# Replacements in a nanobody against an FHA domain protein

The target is an FHA domain protein from Porphyromonadaceae.

Target sequence: MKKIFCPKCDTAIPLTRERIEELRAEGGDRLSLICPSCTHQLNLRLRQPSGKGEKKAPRQPVGHLVVVENVFGYKQLFPLYLGLNGIGRRNKDTQTDIPIITSDPSMDRHHAIIKVTEGRTGKLRFALADDDSRVGTFIAGELLQPREWRYLQAGDVLTLGATSVIFSDEPLSEDLSIEES

Starting nanobody, numbered sequentially along the chain: QVQLQESGGGLVQAGGSLRLSCTTSGFTSSARIISWFRQAPGEEREFVGAILWRVGLTDYADSVEGRFTISRDNAKNTFYLQMNSLKTEDTAVYYCARAKSGGLSEYRDPDGHVWGQGTQVTVSS

Co-folded model of the target and the binder:
């Protein structure tokens, strides 16, 4: 049994373990409660249950993508990690590393890949390849050939279907949890 | 359910070559990458290389790049690790592995894979 305290009247509000687990099973990370004493509405964010994870350090971002807003979707930011980063249109039946939320019908669920490798000097190199997409993957208006890896430079504009994506070799800042937006 | 079986291990002299095979069953479109790992005595499993099997794109650890090549049999379900210019440091049990998820970002991490039984490679000087 967990307790929280109303920020307005300091009344203890019990939360059962079963209620918390029920919300997690639904995939939600938000809970709204009404204080039984003062009727203040409390908006809570569930933290991911990391528990006491041993030895598993989170991967560190090494760059990012900016998905440009268009008629099919909003601006989105995605971190890039060392190794392969799969890019495609988000779909409930498909897992990908960079699942772009979009209604762009020309973006495939597996559309493009960015490979991040460490060179001899310790400098990171970023390369783009097409993931056998229906319409191809473009960089600066140029179509990638099958099995071609093309090196990226900061600011390069990638085209996946009707959606533009900007590459940056700067990692995203450490994100803070945001209660409101 | 995905099952993986390695074969082709054995004893080889330094400078020699060996080809390992990985046969898979229960392949699904959501599982897109086949990886090779190895484990020397007293060490953790170490990434060797991977192939994104649908499109044929490959990636290798620095220690084996230029010497090892991963390929697939177009007939299906068989993947190879061609090991050339072998060194005594290549002595290990070699594992074929497949990511449990459809994402690619963790393919170098030993956790989150389905493993084969392993095949021993011993490189003598």
């Amino acid at each position: 049994m967990k307790k929280i305290f109303c920020p307005k009247c300091d009344t203890a509000i019990p939360l059962t373990r079963e209620r918390i687990e029920e919300l997690r099973a639904e995939g939600g990370d938000r809970l709204s409660l009404i204080c039984p004493s003062c009727t203040h509405q409390l908006n809570l964010r569930l933290r991911q249950p990391s528990g006491k994870g041993e030895k598993k350090a989170p991967r560190q971002p090494v760059g990012h993508l900016v998905v440009v807003e268009n008629v099919f979707g909003y601006k989105q930011l995605f971190p890039l990690y060392l190794g392969l980063n799969g890019i495609g249109r988000r779909n409930k039946d498909t897992q990908t590393d960079i699942p772009i939320i979009t209604s762009d019908p020309s973006m495939d669920r597996h559309h493009a890949i960015i490979k991040v490798t460490e060179g001899r000097t310790g400098k990171l190199r970023f390369a783009l390849a097409d993931d056998d997409s229906r319409v191809g993957t473009f960089i600066a208006g140029e179509l990638l050939q099958p099995r071609e890896w093309r090196y990226l430079q900061a600011g390069d504009v990638l085209t996946l279907g009707a959606t533009s994506v900007i590459f940056s070799d700067e990692p995203l800042s450490e994100d803070l949890s945001i209660e409101e937006s | 359910q995905v099952q993986l079986q390695e074969s082709g291990g054995g004893l080889v002299q330094a400078g020699g070559s060996l080809r390992l095979s990985c046969t898979t069953s229960g392949f699904t479109s959501s599982a897109r990458i086949i990886s090779w790992f190895r484990q020397a005595p007293g060490e953790e499993r170490e990434f060797v290389g991977a192939i994104l099997w649908r499109v044929g794109l490959t990636d290798y650890a620095d220690s084996v790049e230029g010497r090892f090549t991963i390929s697939r049999d177009n007939a299906k379900n068989t993947f190879y690790l061609q090991m050339n210019s072998l060194k005594t440091e290549d002595t290990a049990v070699y594992y074929c592995a497949r990511a449990k998820s459809g994402g690619l970002s963790e393919y170098r991490d030993p956790d989150g894979h389905v493993w084969g039984q392993g095949t021993q490679v011993t490189v003598s000087s």

Every effect described here rests on a model's assessment of the interface, so structures and outcomes alike are computed, not measured.

Mutant 1. We change the binder's Val55 to Ser and Pro110 to Glu. Val55, in CDR2, rests against target Asp132, while Pro110, in CDR3, has no stable contact. Predicted affinity is essentially unchanged, and the starting design remains the parent. Ser55 lies against target Asp131 and hydrogen-bonds to it, and Glu110 finds no partner. The polar contact probably just offsets the lost packing.

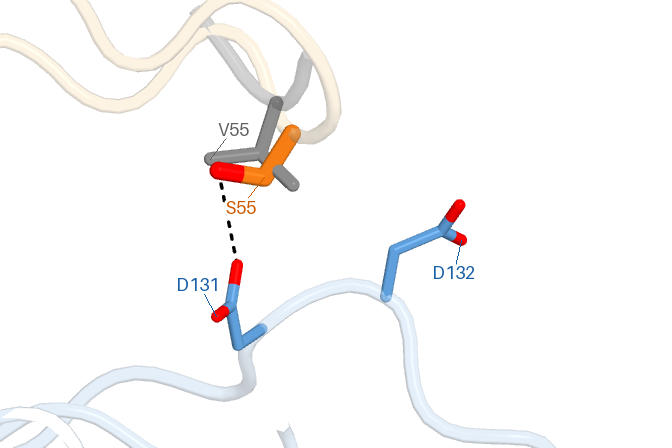
Val55 to Ser beside target Asp131 and Asp132, with the old side chain gray, the new one orange and target residues blue. Each close-up shows one of several predicted models, with close polar atoms joined by dashes; the text counts only contacts that most of the models share.

Mutant 2. The replacements are Arg54 to Leu, Leu57 to Ile and Glu106 to Asp. In CDR2, Arg54 grazes target Asp131 and Asp132, and Leu57 sits against Ala129, Arg147 and Trp149; in CDR3, Glu106 forms a salt bridge with target Arg59. The combination is predicted to impair binding. Leu54 makes no lasting contact, Ile57 keeps Trp149 but otherwise moves to target Leu84, and Asp106 only brushes target Asp97. The shorter acid's loss of the salt bridge may contribute.

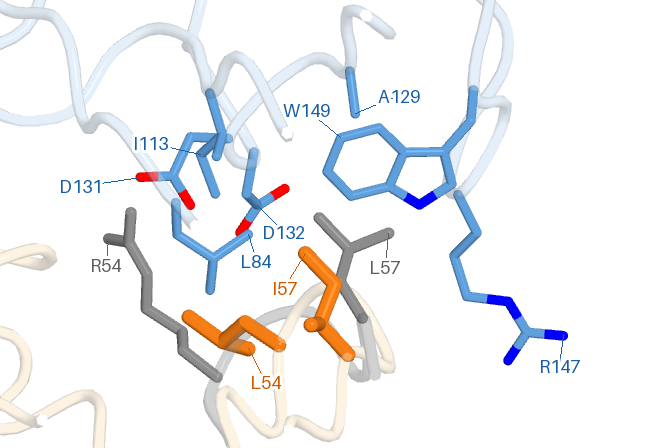
Leu57 to Ile and Arg54 to Leu, with target Leu84, Ala129, Asp131, Asp132, Arg147 and Trp149.

Mutant 3. Next come Arg32 to Tyr, Leu104 to Ile and Tyr107 to Pro. Arg32, in CDR1, hydrogen-bonds to target His110 and pairs with Asp131. Leu104 covers target Leu84 and Ile113 and has a backbone hydrogen bond to Asp97, while Tyr107 lies on target Gly83 and Leu84. Predicted affinity is far lower. The binder cannot be placed reliably, so the lost charge and a proline constraining CDR3 are only suspects.

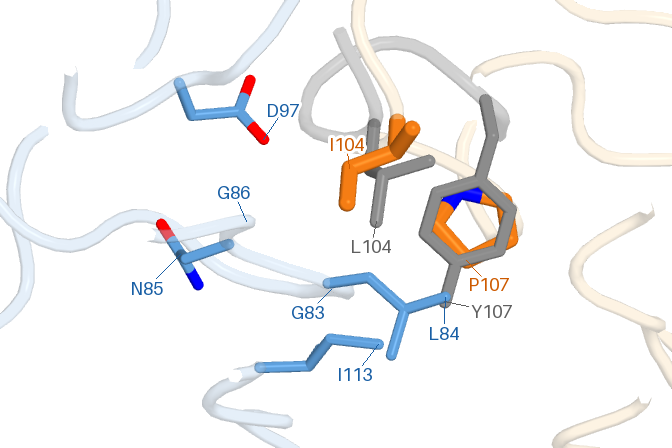
Leu104 to Ile and Tyr107 to Pro, with target Gly83, Leu84, Asp97 and Ile113.

Mutant 4. Here we have Leu57 to Val and Leu104 to Arg. Both leucines supply nonpolar packing, the first around target Trp149 and the second on Leu84 and Ile113. The pair is predicted to impair binding severely. No dependable pose emerges, but burying arginine's charge on that hydrophobic patch would plausibly be costly.

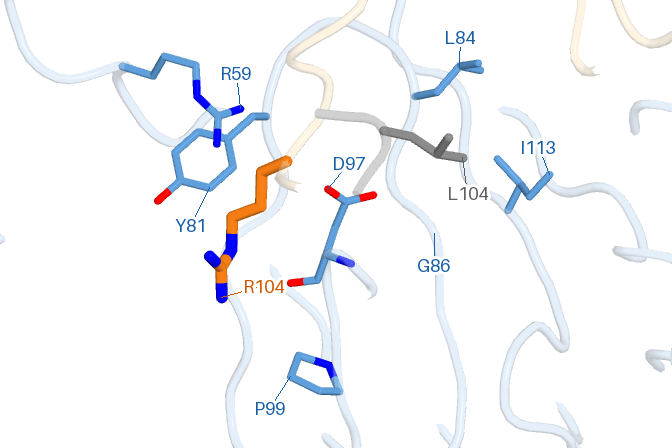
Leu104 to Arg, laid onto the parent's pose, near target Arg59, Leu84, Asp97 and Ile113.

Mutant 5. The same leucines, facing target Trp149 and the Leu84 patch respectively, change again: Leu57 to Met and Leu104 to Asp. Predicted affinity is lower. The docking is too uncertain to read contacts from. Methionine stays hydrophobic, so I would suspect the aspartate, which brings a negative charge toward nonpolar side chains and target Asp97.

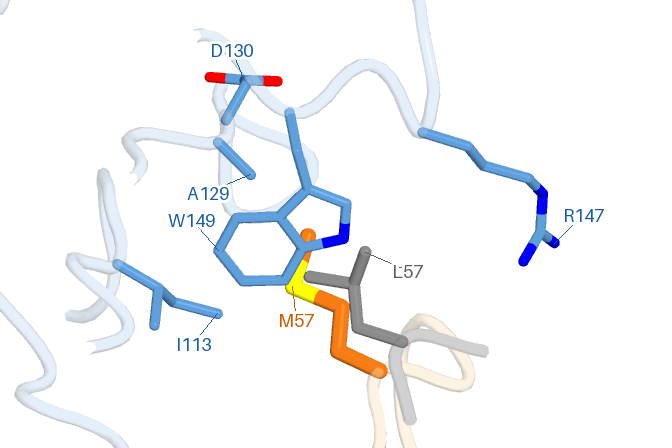
Leu57 to Met, with target Ile113, Ala129, Arg147 and Trp149.

Mutant 6. This one combines Leu52 to Ser, Leu104 to Ile and Glu106 to Asp. Both leucines touch target Ile113, and Glu106 pairs with target Arg59. Binding is predicted to be much weaker, and the model settles on no clear arrangement. Serine removes hydrophobic surface, and isoleucine may fit awkwardly at 104, although neither is tested alone.

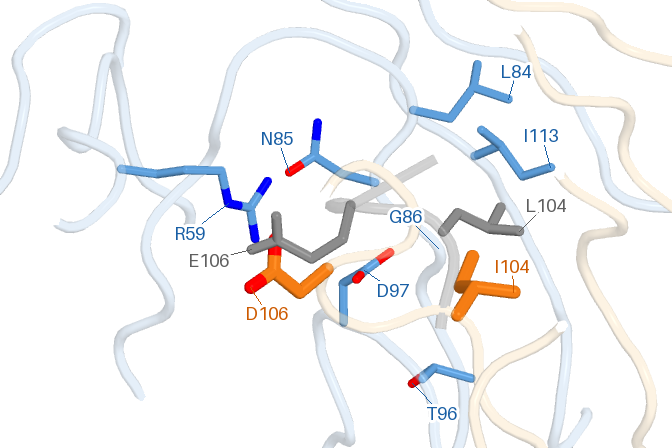
Leu104 to Ile and Glu106 to Asp, with target Arg59, Leu84, Asp97 and Ile113.

Mutant 7. Neighbors in CDR3 change together, Gly103 to Asn and Leu104 to Val. Gly103 only skims target Gln95 and Asp97, while Leu104 occupies the Leu84 and Ile113 patch. Predicted affinity is far higher, and this becomes the parent. Asn103 lies along target Gln95, Thr96 and Asp97, hydrogen-bonding to the backbone of the latter two, and Val104 preserves leucine's contacts. The binder also shifts: Val55 gains packing and a backbone hydrogen bond with target Trp149, Leu57 trades Ala129 and Arg147 for Leu84, and Ser105 releases target Arg59. The amide probably anchors CDR3 while the smaller valine lets it reseat, though their contributions cannot be separated.

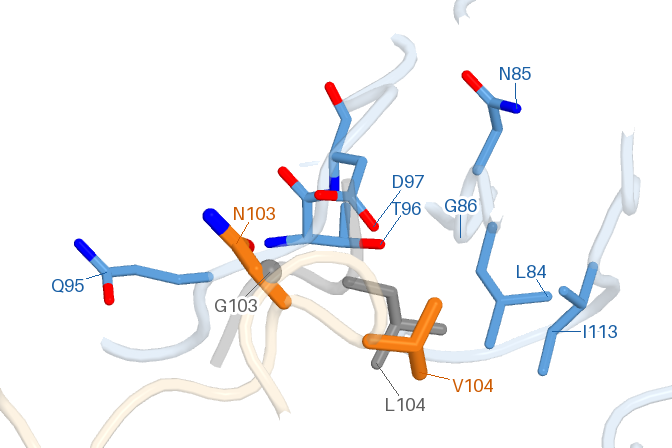
Leu104 to Val and Gly103 to Asn, with target Leu84, Gln95, Thr96, Asp97 and Ile113.

Mutant 8. Still in CDR3, we take Ala99 to Lys, Ser101 to Thr and Glu106 to Gly. Ser101 touches target Gln95; the others have no stable contact in this parent. The set is predicted to improve binding and is carried forward as the new parent. Thr101 stays on Gln95, and Lys99 and Gly106 remain unengaged. Asn103 exchanges its earlier hydrogen bonds for one to target Asp97 and a backbone-to-backbone bond with Gln95. The benefit may therefore be indirect, through the shape of the loop.

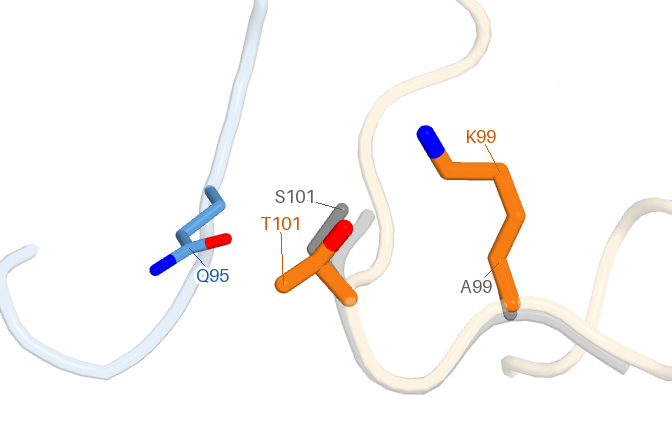
Ser101 to Thr and Ala99 to Lys, with target Gln95.

Mutant 9. The replacements are Trp53 to Arg and Tyr107 to Arg. Trp53 has a backbone hydrogen bond to target Arg147, and Tyr107 leans on target Leu84. Predicted affinity falls sharply. Arg107 still reaches Leu84, but Arg53 disengages, and in the shifted pose Val55 leaves target Trp149 and Leu57 leaves Leu84. A positive charge near Arg147, or the missing aromatic ring, may unsettle CDR2.

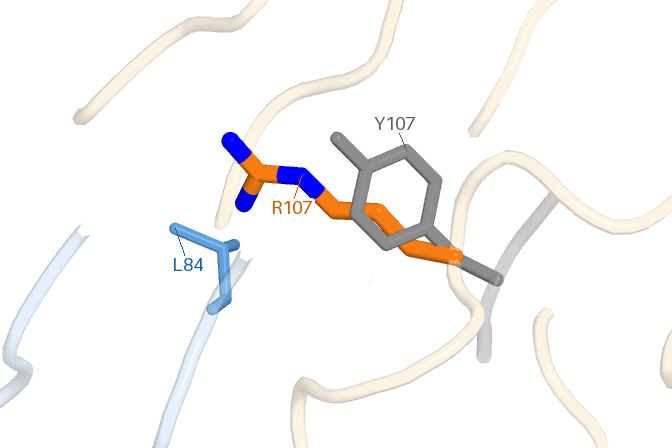
Tyr107 to Arg beside target Leu84.

Mutant 10. We now make Val55 to Ser, Asp109 to Pro and Pro110 to Glu. Val55 sits against target Asp131 and Trp149, while the CDR3 pair has no regular partner. These changes are predicted to impair binding. Ser55 keeps only Asp131, and the binder moves, taking Leu57 off target Leu84 and Val104 off Ile113. Serine may cost more than in mutant 1 because there is now a Trp149 contact to lose.

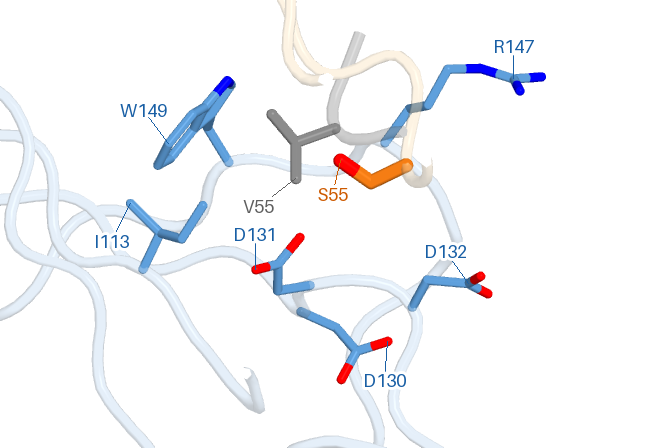
Val55 to Ser, with target Asp131, Asp132, Arg147 and Trp149.

Mutant 11. Trp53 to Arg is paired with Val55 to Ser, at the residues that make backbone hydrogen bonds to target Arg147 and Trp149. Predicted affinity is much lower. Both bonds disappear, although Ser55 gains one to target Asp131. In CDR3, Asn103 loses its backbone pairing with target Gln95 and Val104 leaves Ile113, which suggests that the seating of the two loops is coupled.

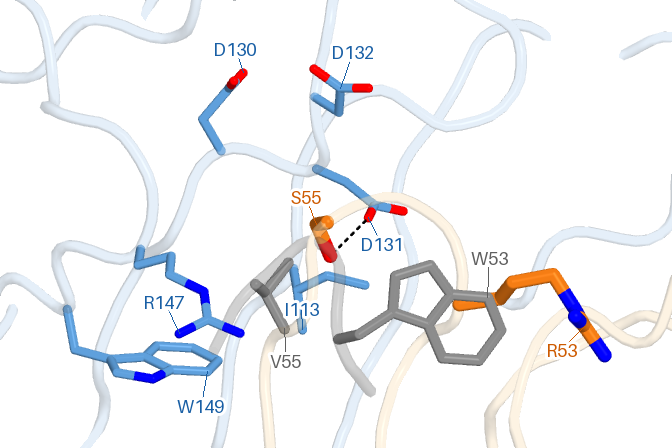
Val55 to Ser and Trp53 to Arg, with target Ile113, Asp131, Arg147 and Trp149.

Mutant 12. The changes are Ile33 to Leu in CDR1 and Asp109 to Pro in CDR3, neither at a residue that consistently touches the target. They are predicted to impair binding. The new residues make no contact either, yet the pose shifts and Val104 comes off target Ile113. Direct contacts do not explain this; altered loop conformation might.

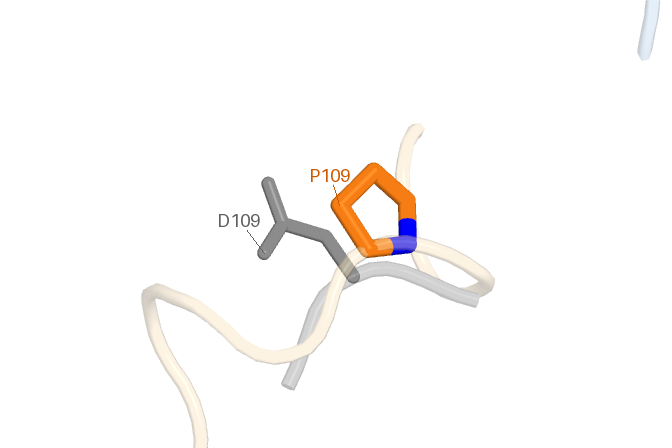
Asp109 to Pro, with no target residue close enough to draw.

Mutant 13. Ala31 to Ile joins Val55 to Ser and Pro110 to Glu. Of the old residues, only Val55 engages the target, at Asp131 and Trp149. The predicted loss of affinity is large. Ser55 hydrogen-bonds to Asp131 but gives up Trp149, while Ile31 and Glu110 find no partners. Binder Arg32 and Arg54 gain hydrogen bonds, apparently too little to offset this and the loss of Leu57 from target Leu84 and Val104 from Ile113.

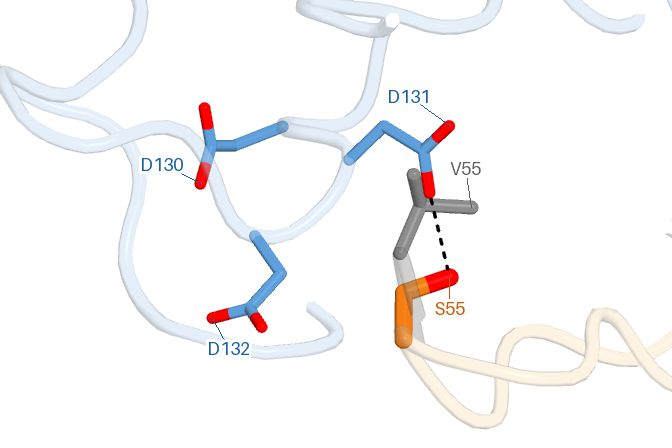
Val55 to Ser, with the parent laid onto the new pose, near target Asp130, Asp131 and Asp132.

Mutant 14. Here the replacements are Arg32 to Ser, Gly102 to Ser and Ser105 to Lys. Arg32 rests on target His110 and pairs with Asp131, Gly102 lightly touches target Gln95 and His110, and Ser105 hydrogen-bonds to target Asp97. Together they are predicted to impair binding greatly. Ser102 adds hydrogen bonds to Gln95 and His110, but Ser32 reaches nothing, and Lys105 loses the bonds to Asp97 while approaching target Arg59. Charge repulsion and the lost polar anchors probably outweigh the gains, including a salt bridge from binder Arg54 to Asp131.

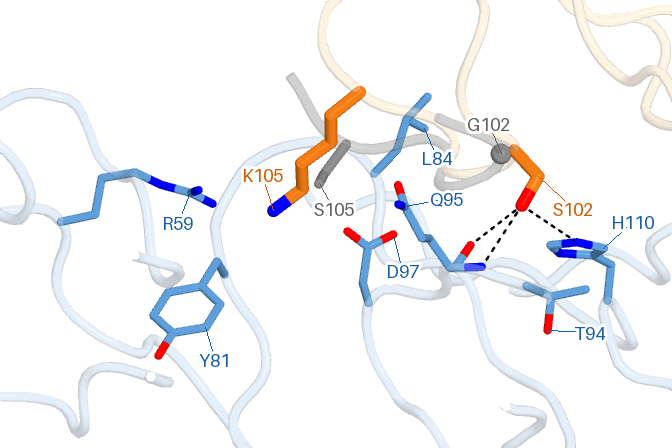
Ser105 to Lys and Gly102 to Ser, with target Arg59, Gln95, Asp97 and His110.

Mutant 15. We change Arg32 to Asp, Thr101 to Gly and Ser105 to Glu. Their target partners are, in order, His110 with Asp131, Gln95, and Asp97. Predicted affinity is far lower, and there is no trustworthy pose to inspect. In the parent's geometry each new carboxylate would face a target aspartate, so repulsion is a reasonable guess.

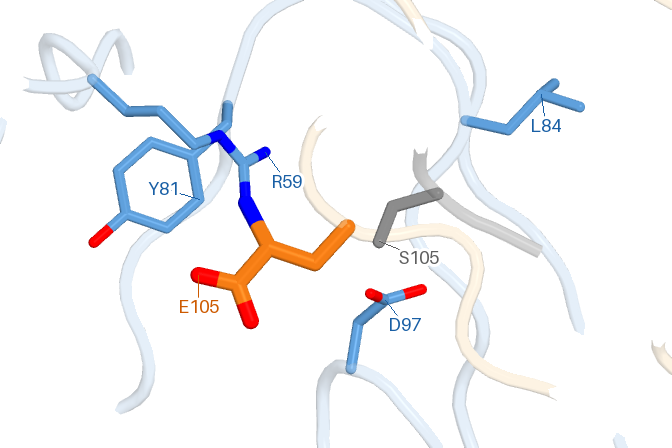
Ser105 to Glu, with target Arg59, Tyr81, Leu84 and Asp97.

Mutant 16. Ala31 to Ile and Val55 to Ser are made with Pro110 left in place. Ala31 has no stable contact, and Val55 touches target Asp131 and Trp149. A large drop in affinity is predicted. As in mutant 13, Ser55 bonds to Asp131 and abandons Trp149, and Leu57, Asn103 and Val104 lose contacts. Glu110 is thus unnecessary for that pattern. Serine is the likelier cause, though Ile31 could act indirectly.

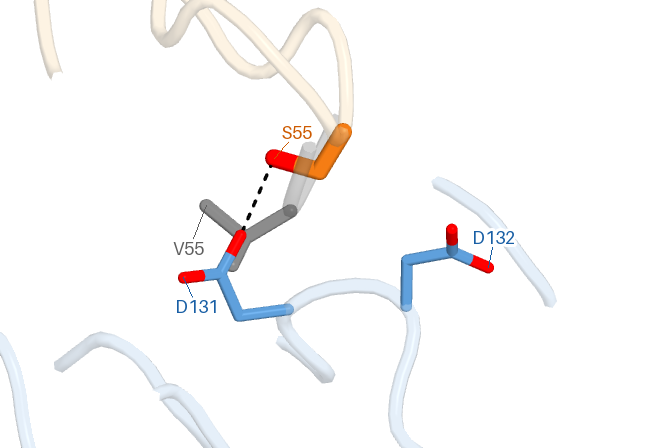
Val55 to Ser, with the parent laid onto the new pose, beside target Asp131 and Asp132.

Mutant 17. The replacements are Arg32 to Lys, Val55 to Glu and Val104 to Thr. Arg32 pairs with target Asp131, Val55 lies against Asp131 and Trp149, and Val104 covers target Leu84 and Ile113. The mutant is predicted to bind far more weakly, and its placement is unresolved. Glutamate may repel Asp131, and threonine, although shaped like valine, would put a hydroxyl on the hydrophobic patch.

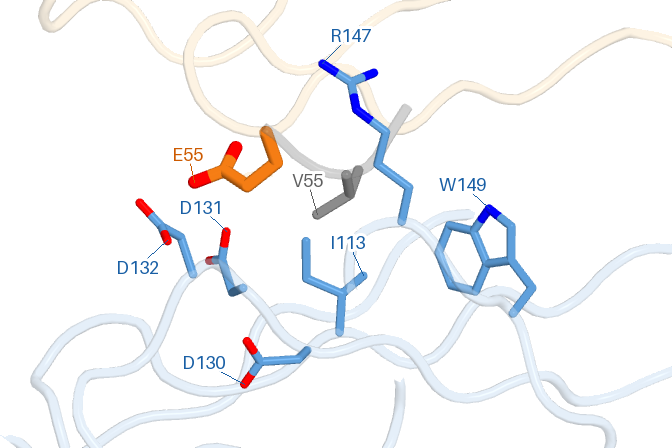
Val55 to Glu, with target Asp130, Asp131, Asp132, Arg147 and Trp149.

The best design is mutant 8, with predicted affinity far higher than at the start and a confidently modelled interface. It carries Ala99 to Lys, Ser101 to Thr, Gly103 to Asn, Leu104 to Val and Glu106 to Gly.

Final sequence: QVQLQESGGGLVQAGGSLRLSCTTSGFTSSARIISWFRQAPGEEREFVGAILWRVGLTDYADSVEGRFTISRDNAKNTFYLQMNSLKTEDTAVYYCARKKTGNVSGYRDPDGHVWGQGTQVTVSS

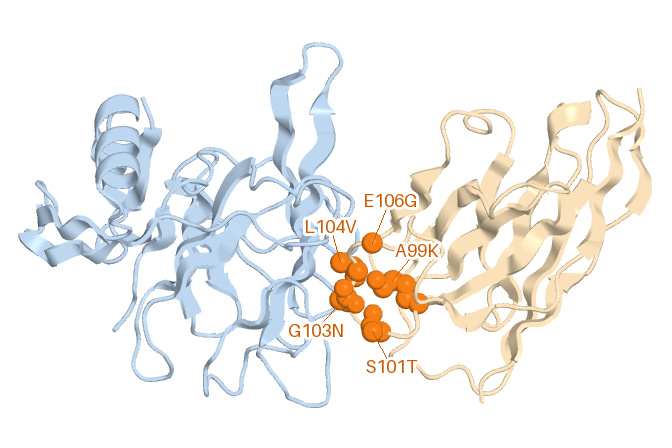
The final complex, with the target pale blue, the binder pale orange and side chains that differ from the start as orange spheres.

Against this target, the predictions favor a CDR3 that meets the loop from Gln95 to Asp97 with neutral polar residues: Thr101 for packing, and Asn103 and Ser105 for hydrogen bonds. Beside them, they favor a compact hydrophobic Val104 on target Leu84 and Ile113, with binder Leu52, Leu57 and Tyr107 also gathered on Leu84. In CDR2, they favor nonpolar Val55 and Leu57 against target Trp149, and Trp53 with its backbone bond to target Arg147. Binder Arg32 supplies the positive charge for target Asp131, whereas the starting salt bridge to target Arg59 appears dispensable.

The predictions disfavor charged or polar residues at binder position 104, and possibly isoleucine too. They also disfavor either charge at 105, the loss of Arg32 or Trp53, a polar residue at 55 once it reaches Trp149, and proline at 109. Since every mutant combines replacements, each of these preferences is an inference.